# Tuning a nanobody against the toxin RelE

The target is a protein from Nanoarchaeota annotated as the addiction module toxin RelE. The site combines its N-terminal strand with the neighbouring helices, offering exposed backbone, hydrophobic side chains and several glutamates.

Target sequence: MFTIEYTDKVNKFLDKVKNRDPILYKSIVRKIEQIEESPYRFKPLRYDLKHYRRVHVKEPFVLVYKIDEKNRKIIIIDIDHHDKIYKKRFE

Starting nanobody: QVQLQESGGGLVQAGGSLRLSCAASGRTSNVNGIGWFRQAPGKEREFVATVRRLLDEKVYADFVKGRFTLSRDNAKNMVYLQMNSLKPEDTAVYYCGASQHARIVRRPEDYAYWGQGTQVTVSS

Structure prediction before any mutation:
């Protein structure tokens, strides 16, 4: 069973939206549960970034995560506006 | 890289109350749940109660039957277990554990970090 880690950016985002947008917050948490249950359920971020996946949460936000198969760990990398997500660089 | 420290154990008469505390330190942003377990001599570690980090969802073992209550102080990275109406069969070492799973988990093997435990003894 995979474990879940969060980047500092994601933790700050969650703290910010918890009270300001509870619907978005709940959507994010439900998607993280789905990711833990089925890590490959959602599409790759790009075809050349096979270890990075993305899922839409409450519009217009997208959640990006990485699957570390070797360590059986999922890293929640970023949550941001879809316009910004698809223009960002990921390593 | 997460450290947990239990406190609040002790000796109490049947029907009495104790409040256990679990202090978390280190990389607590990766802790997704804090659970309480107990272990009596010669027995396996038994699930008592757990709470999720991102949602304030709490789950209790059936034997609790409303006698124990979890609460959190997120500013202090503390989780509390208020134990009321204590019975001699509640006598055990109580451990807090930290989970890195987003869902509710109840098995000891699902918890990556543990405290050293605090003794609770309930006299008849």

All structures and binding outcomes here come from computer prediction, not from experiments. Residues are numbered sequentially along each chain, not by an antibody scheme.

In the starting model, the nanobody's CDR1 loop meets the target's strand through Asn30 and Asn32. In CDR2, Arg52 forms a salt bridge with target Glu33, while Leu54 and Leu55 rest on target Val29. CDR3 runs along the strand and reaches target Glu36.

Each candidate mutates the best nanobody so far, called the parent, and is compared with it. Target residues are always marked as such.

## 1. Is binding preserved in the Val105 to Trp variant?

Prediction: No, it's reduced. In CDR3, valine only grazes target Met1, whereas tryptophan packs against it. However, Arg103 loses its contact with that methionine, and Leu54 leaves target Leu14. The bulky ring may disturb its neighbours more than it helps.

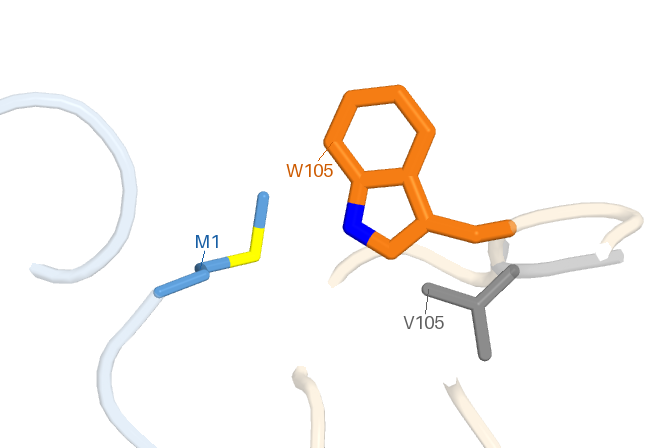
Val105 to Trp beside target Met1, with the old side chain in gray, the new one in orange and target residues in blue. Throughout, dashed lines are the polar contacts of just the one model drawn; the description keeps to bonds found in a majority of the models.

## 2. Does binding go down after Ser29 to Arg?

Prediction: No, it stays about level, and the parent remains. Both side chains merely brush target Tyr6 and Asn11, suggesting a peripheral CDR1 position. Asn30 loses its hydrogen bond to the target backbone, at no clear cost.

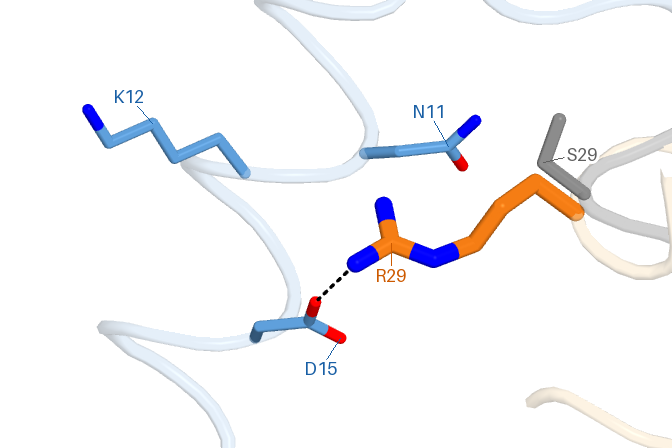
Ser29 to Arg with target Asn11, Lys12 and Asp15.

## 3. Would you keep or drop Ser29 to Val, Asn30 to Ser, Leu54 to Ile and His101 to Asn?

Prediction: Drop them; binding suffers. The pose shifts. Val29 gains contacts, but Ser30 has no steady partner, and Ile54 keeps target Tyr6 while losing target Leu14, Tyr25 and Val29. Asn101 lacks histidine's bond to target Glu36. No single mutation can be blamed.

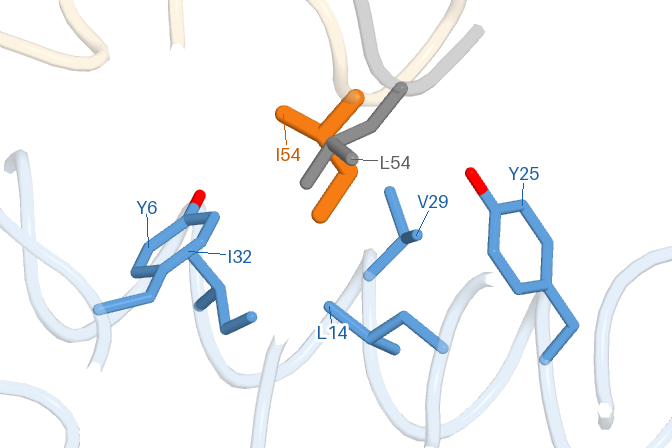
Leu54 to Ile among target Tyr6, Leu14, Tyr25, Val29 and Ile32.

## 4. Are Ser29 to Gly, Asn30 to Phe, Arg52 to Ile and Leu54 to Ile likely to strengthen binding?

Prediction: No, they probably weaken it greatly. No reliable pose emerges, so the new contacts are unknown. Phenylalanine cannot make Asn30's side-chain hydrogen bond, and isoleucine cannot replace Arg52's salt bridge; either loss could contribute.

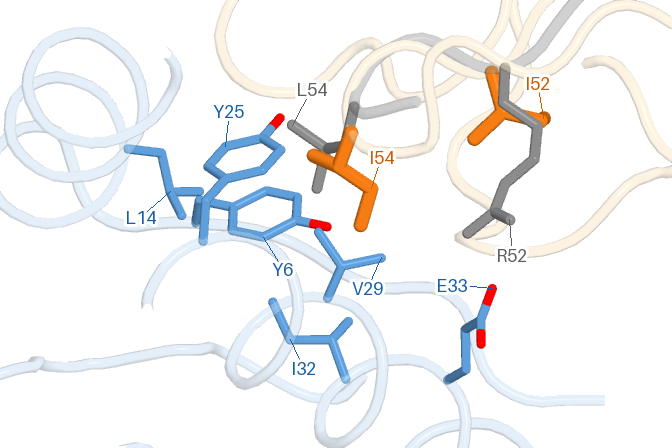
Leu54 to Ile and Arg52 to Ile near target Tyr6, Val29 and Glu33.

## 5. If the parent acquires Leu54 to Tyr, which way does binding move?

Prediction: Downward, most likely. Leucine packs against target Tyr6, Leu14 and Val29. Tyrosine adds packing on target Tyr25 and a hydrogen bond to target Asn11, but gives up target Val29. This hydrophobic patch seems to suit leucine's shape better.

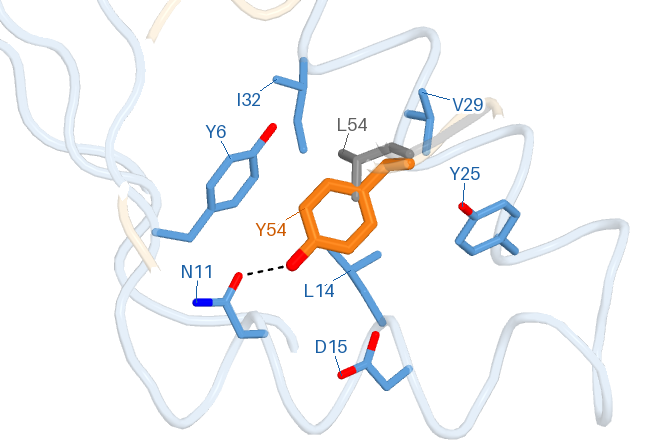
Leu54 to Tyr with target Tyr6, Asn11, Leu14, Tyr25 and Val29.

## 6. Does Arg103 to Val strengthen or weaken the complex?

Prediction: It strengthens it, and this candidate becomes the parent. Despite the nearby glutamates, this CDR3 arginine forms no salt bridge, so its charge may contribute little. Valine keeps the backbone hydrogen bond to target Glu36 and the contact with target Met1. It also packs against target Glu33 and Glu37, while His101 takes over packing on target Glu36.

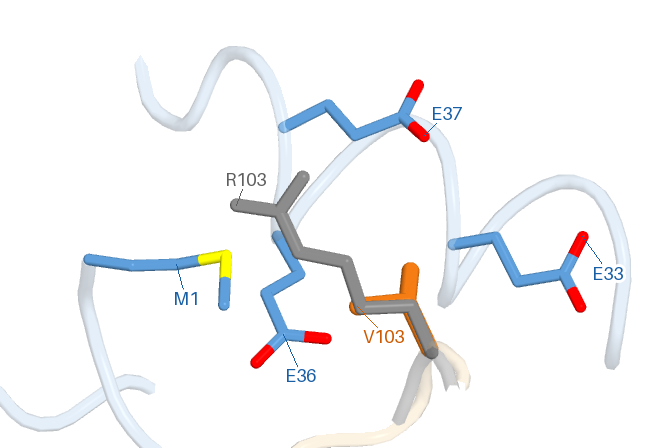
Arg103 to Val with target Met1, Glu33, Glu36 and Glu37.

## 7. Is binding preserved with Ser29 to Gly, Arg52 to Glu, Arg53 to Ile and Leu54 to Ser?

Prediction: No, it's sharply reduced. The model finds no convincing placement. In the parent's pose, Glu52 would face the like-charged target Glu33, and small, polar Ser54 would leave the hydrophobic patch poorly covered. Both are plausible causes.

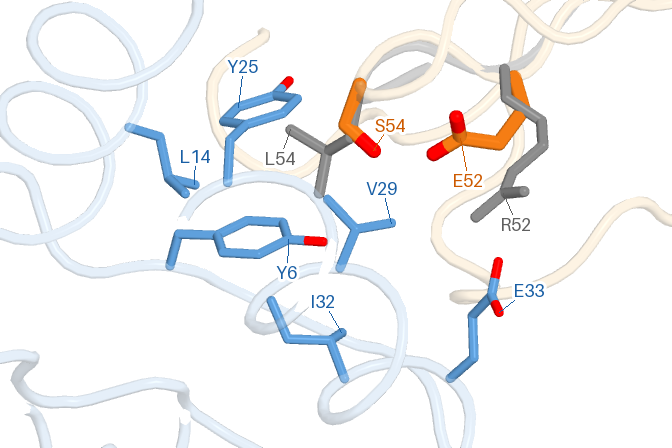
Leu54 to Ser and Arg52 to Glu, laid onto the parent's pose near target Tyr6, Val29 and Glu33.

## 8. Does binding go down after Arg27 to Asn, Asn32 to Arg, Leu54 to Phe and Val103 to Leu?

Prediction: Yes, a long way, leaving no dependable pose. In the parent, Asn32 hydrogen-bonds to target Tyr6 and the backbone of target Ile4. A long arginine may not fit there, though the other mutations could share the blame.

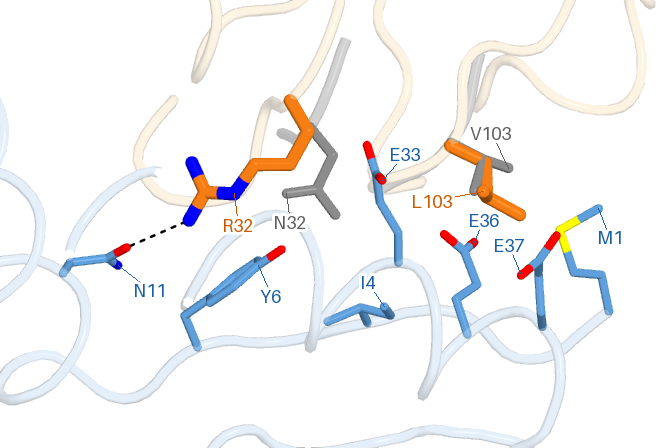
Val103 to Leu and Asn32 to Arg with target Met1, Ile4, Tyr6 and Glu36.

## 9. Would you keep or drop His101 to Tyr with Val103 to Lys?

Prediction: Either way; binding hardly shifts, so the parent stays. Tyr101 packs along target Met1, Phe2 and Thr3 but loses histidine's hydrogen bonds to target Glu36 and the Phe2 backbone. Lys103 keeps the backbone bond to target Glu36 and packs there, giving up valine's other contacts.

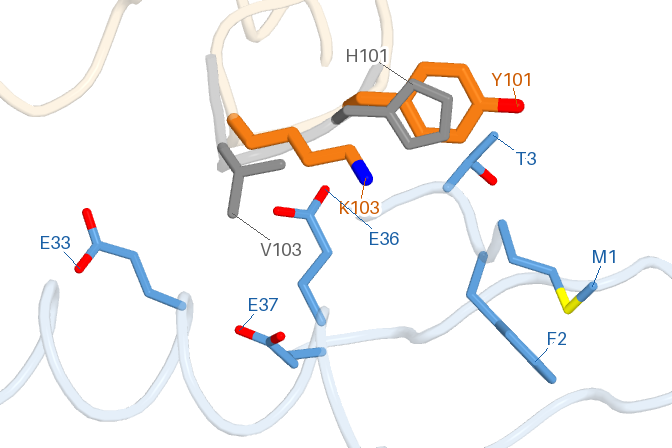
His101 to Tyr and Val103 to Lys with target Met1, Phe2, Thr3 and Glu36.

## 10. Are Ser29 to His, Arg53 to Ile, His101 to Arg and Ala102 to Gln likely to strengthen binding?

Prediction: No, they probably weaken it severely. Arg101 gains a salt bridge with target Glu36, and Gln102 reaches target Ile32. However, position 101 lets go of target Phe2 and Thr3, Val103 leaves target Met1, and Ile53 has no stable contact. A looser hold on the strand may outweigh the new charge pair.

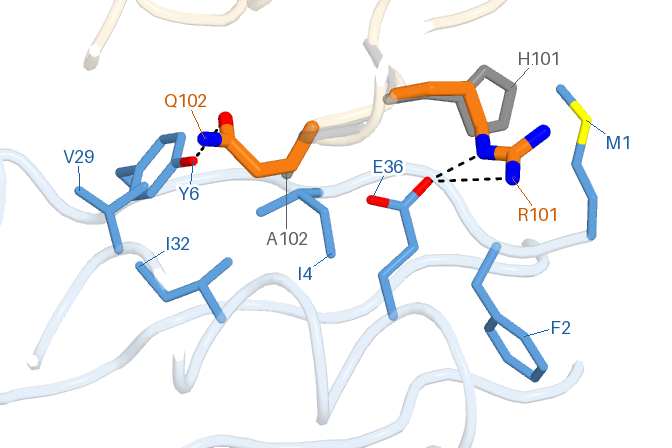
His101 to Arg and Ala102 to Gln with target Met1, Phe2, Ile32 and Glu36.

## 11. If the parent acquires only His101 to Tyr, which way does binding move?

Prediction: Downward, most likely. Tyrosine again trades histidine's hydrogen bonds for packing along the target's N-terminus, apparently at a net cost. Since candidate 9 holds level, Lys103 seems to compensate there, although its contacts don't show how.

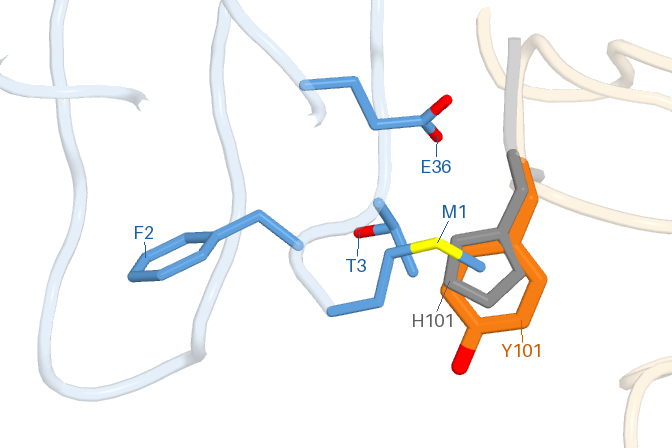
His101 to Tyr with target Met1, Phe2, Thr3 and Glu36.

## 12. Do Arg27 to Val and Arg53 to Glu strengthen or weaken the complex?

Prediction: They weaken it. Arg27 in CDR1 lightly touches target Asp8, and Arg53 in CDR2 skims target Tyr6 and Asn11. Neither replacement makes a lasting contact. Elsewhere, Ser29 gains a hydrogen bond and Glu57 pairs with target Arg30, so the contacts don't readily explain the decline.

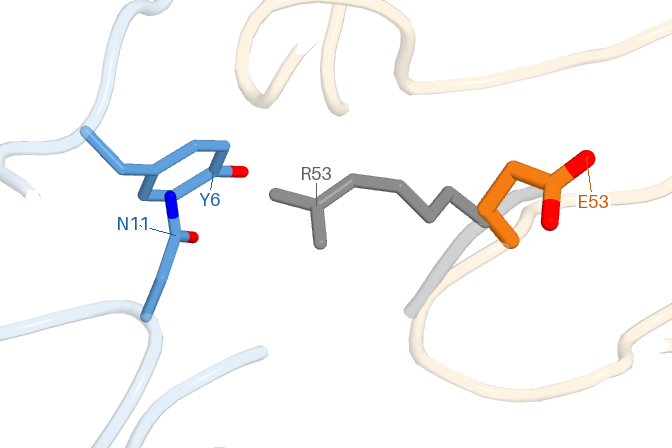
Arg53 to Glu near target Tyr6 and Asn11.

## 13. Is binding preserved with Arg52 to Asn, Leu54 to Ile, Leu55 to Met and Ala102 to Leu?

Prediction: No, it falls steeply, and the pose is uncertain. This candidate removes the charge facing target Glu33 and reshapes both leucines on target Val29. With so much changed in CDR2, it says little about Leu102.

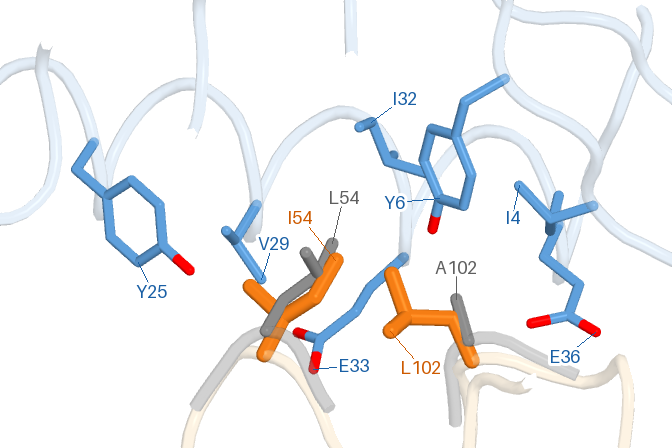
Ala102 to Leu and Leu54 to Ile with target Tyr6, Val29, Ile32 and Glu33.

## 14. Does binding go down after Gln100 to Leu, His101 to Tyr, Ala102 to Leu and Val103 to Lys?

Prediction: No, it goes up, giving a new parent. Like glutamine, Leu100 packs on target Thr3 and pairs backbone to backbone with target Ile4. Tyr101 covers the target's N-terminus, and Lys103 touches target Met1 and Glu36. Leu102 keeps alanine's backbone bond to target Glu36 and adds packing on target Ile32 and Glu33.

Only the two leucines separate this from candidate 9, so one or both probably supply the gain, perhaps by burying more surface.

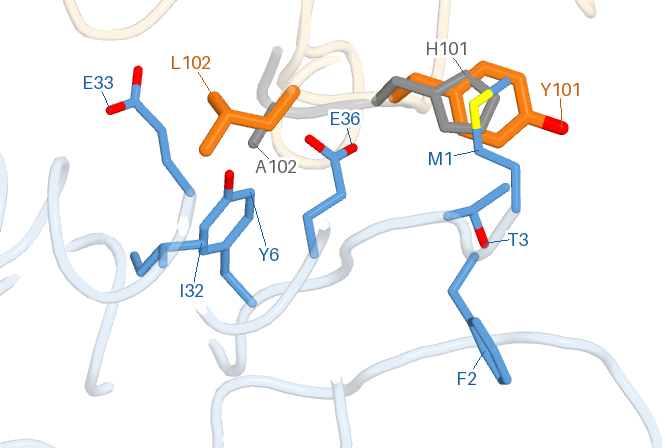
His101 to Tyr and Ala102 to Leu with target Met1, Phe2, Thr3, Ile32 and Glu33.

## 15. Would you keep or drop Arg52 to Trp with Tyr101 to Leu?

Prediction: Drop them; binding suffers badly. No trustworthy pose remains. Tryptophan cannot form the salt bridge to target Glu33, and leucine lacks the ring that lies along the target's N-terminus. Their effects can't be separated.

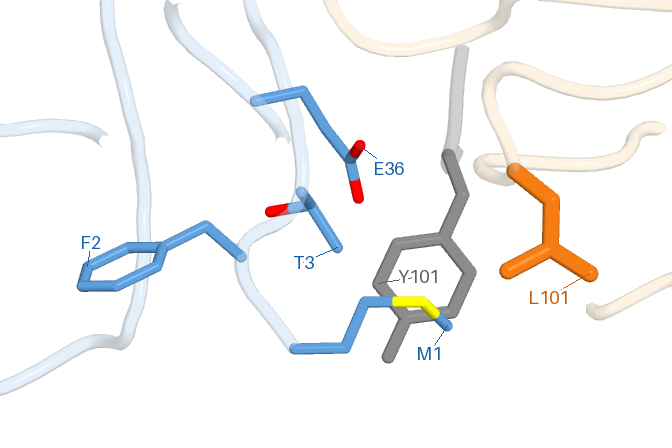
Tyr101 to Leu near target Met1, Phe2, Thr3 and Glu36.

## 16. Are Asn32 to Ser, Leu100 to Gln, Tyr101 to His and Leu102 to Ala likely to strengthen binding?

Prediction: No, they probably weaken it greatly. Positions 100 to 102 revert to their starting residues, restoring histidine's hydrogen bonds but losing the packing on target Ile32. The shorter Ser32 loses asparagine's bonds to target Ile4 and Tyr6, which may deepen the fall.

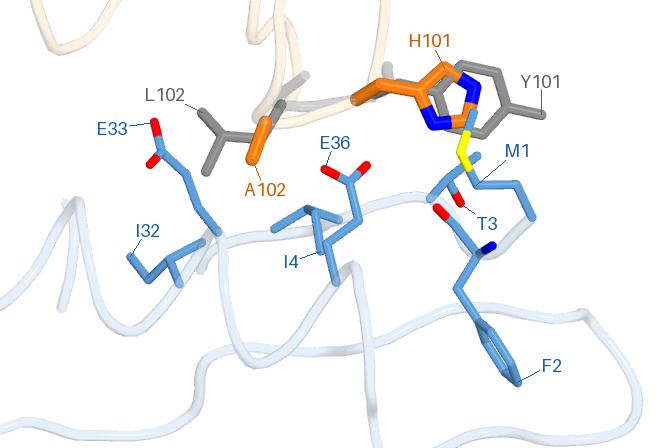
Tyr101 to His and Leu102 to Ala with target Phe2, Ile32, Glu33 and Glu36.

## 17. If the parent acquires Gly33 to Ser and Glu57 to Ile, which way does binding move?

Prediction: Upward, most likely, and both mutations carry forward. Neither position, in CDR1 and CDR2 respectively, holds a steady target contact before or after. Yet Leu54 and Leu55 now pack on target Tyr25, and the backbone hydrogen bond to it passes from Leu54 to Leu55. The benefit may be indirect, through how CDR2 settles.

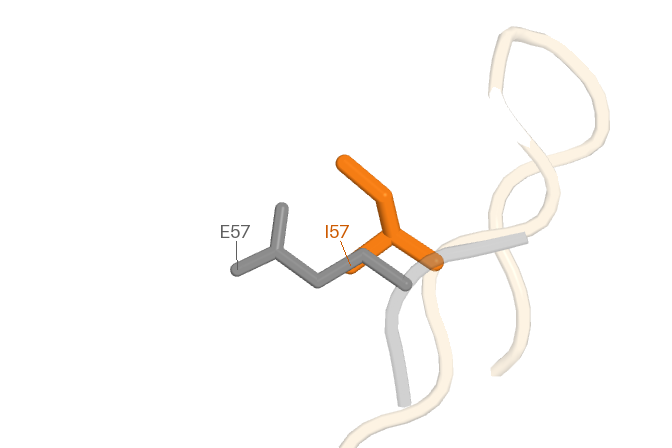
Glu57 to Ile, with no target residue close enough to be drawn.

## 18. Does Ser29 to Arg strengthen or weaken the complex in this parent?

Prediction: It does neither, so the parent stays. Where serine only brushes the target, Arg29 makes a backbone hydrogen bond to target Asn11. As in candidate 2, the long charged side chain seems to add little.

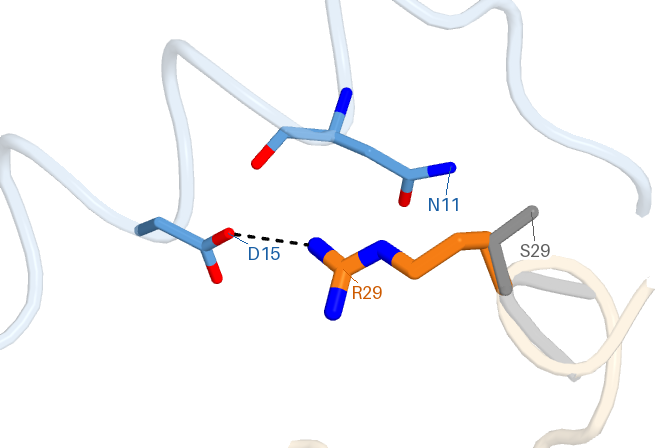
Ser29 to Arg with target Asn11 and Asp15.

## What this target wants

The best design is candidate 17, predicted to bind far better than the start, with a confidently modelled interface. It carries Gly33 to Ser, Glu57 to Ile, Gln100 to Leu, His101 to Tyr, Ala102 to Leu and Arg103 to Lys.

Final nanobody: QVQLQESGGGLVQAGGSLRLSCAASGRTSNVNSIGWFRQAPGKEREFVATVRRLLDIKVYADFVKGRFTLSRDNAKNMVYLQMNSLKPEDTAVYYCGASLYLKIVRRPEDYAYWGQGTQVTVSS

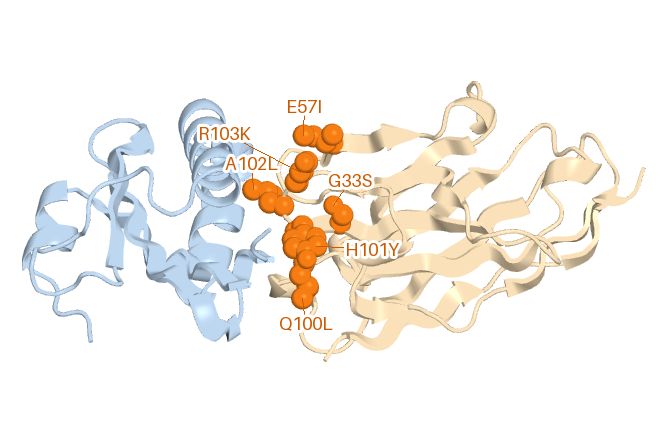
The final complex, with the target in pale blue, the nanobody in pale orange and side chains that differ from the start as orange spheres.

Along the target's strand, the predictions favor small hydrogen-bonding side chains in CDR1: Asn30 and Asn32, both reaching target Tyr6. On the helical face, they favor Leu54 and Leu55 against target Tyr25 and Val29, supported by the Ser33 and Ile57 pair, and a positive Arg52 opposite target Glu33.

In CDR3, they favor backbone hydrogen bonds to target Ile4 and Glu36, surrounded by nonpolar packing from Leu100, Tyr101 and Leu102. These residues work as a set with Lys103, since Tyr101 alone lowers predicted binding.

The predictions argue against tryptophan at 105, removing Arg27 and Arg53 together, and replacing Asn32, Arg52 or Leu54. Every candidate altering one of those last three fares worse, though only Leu54 is tested alone.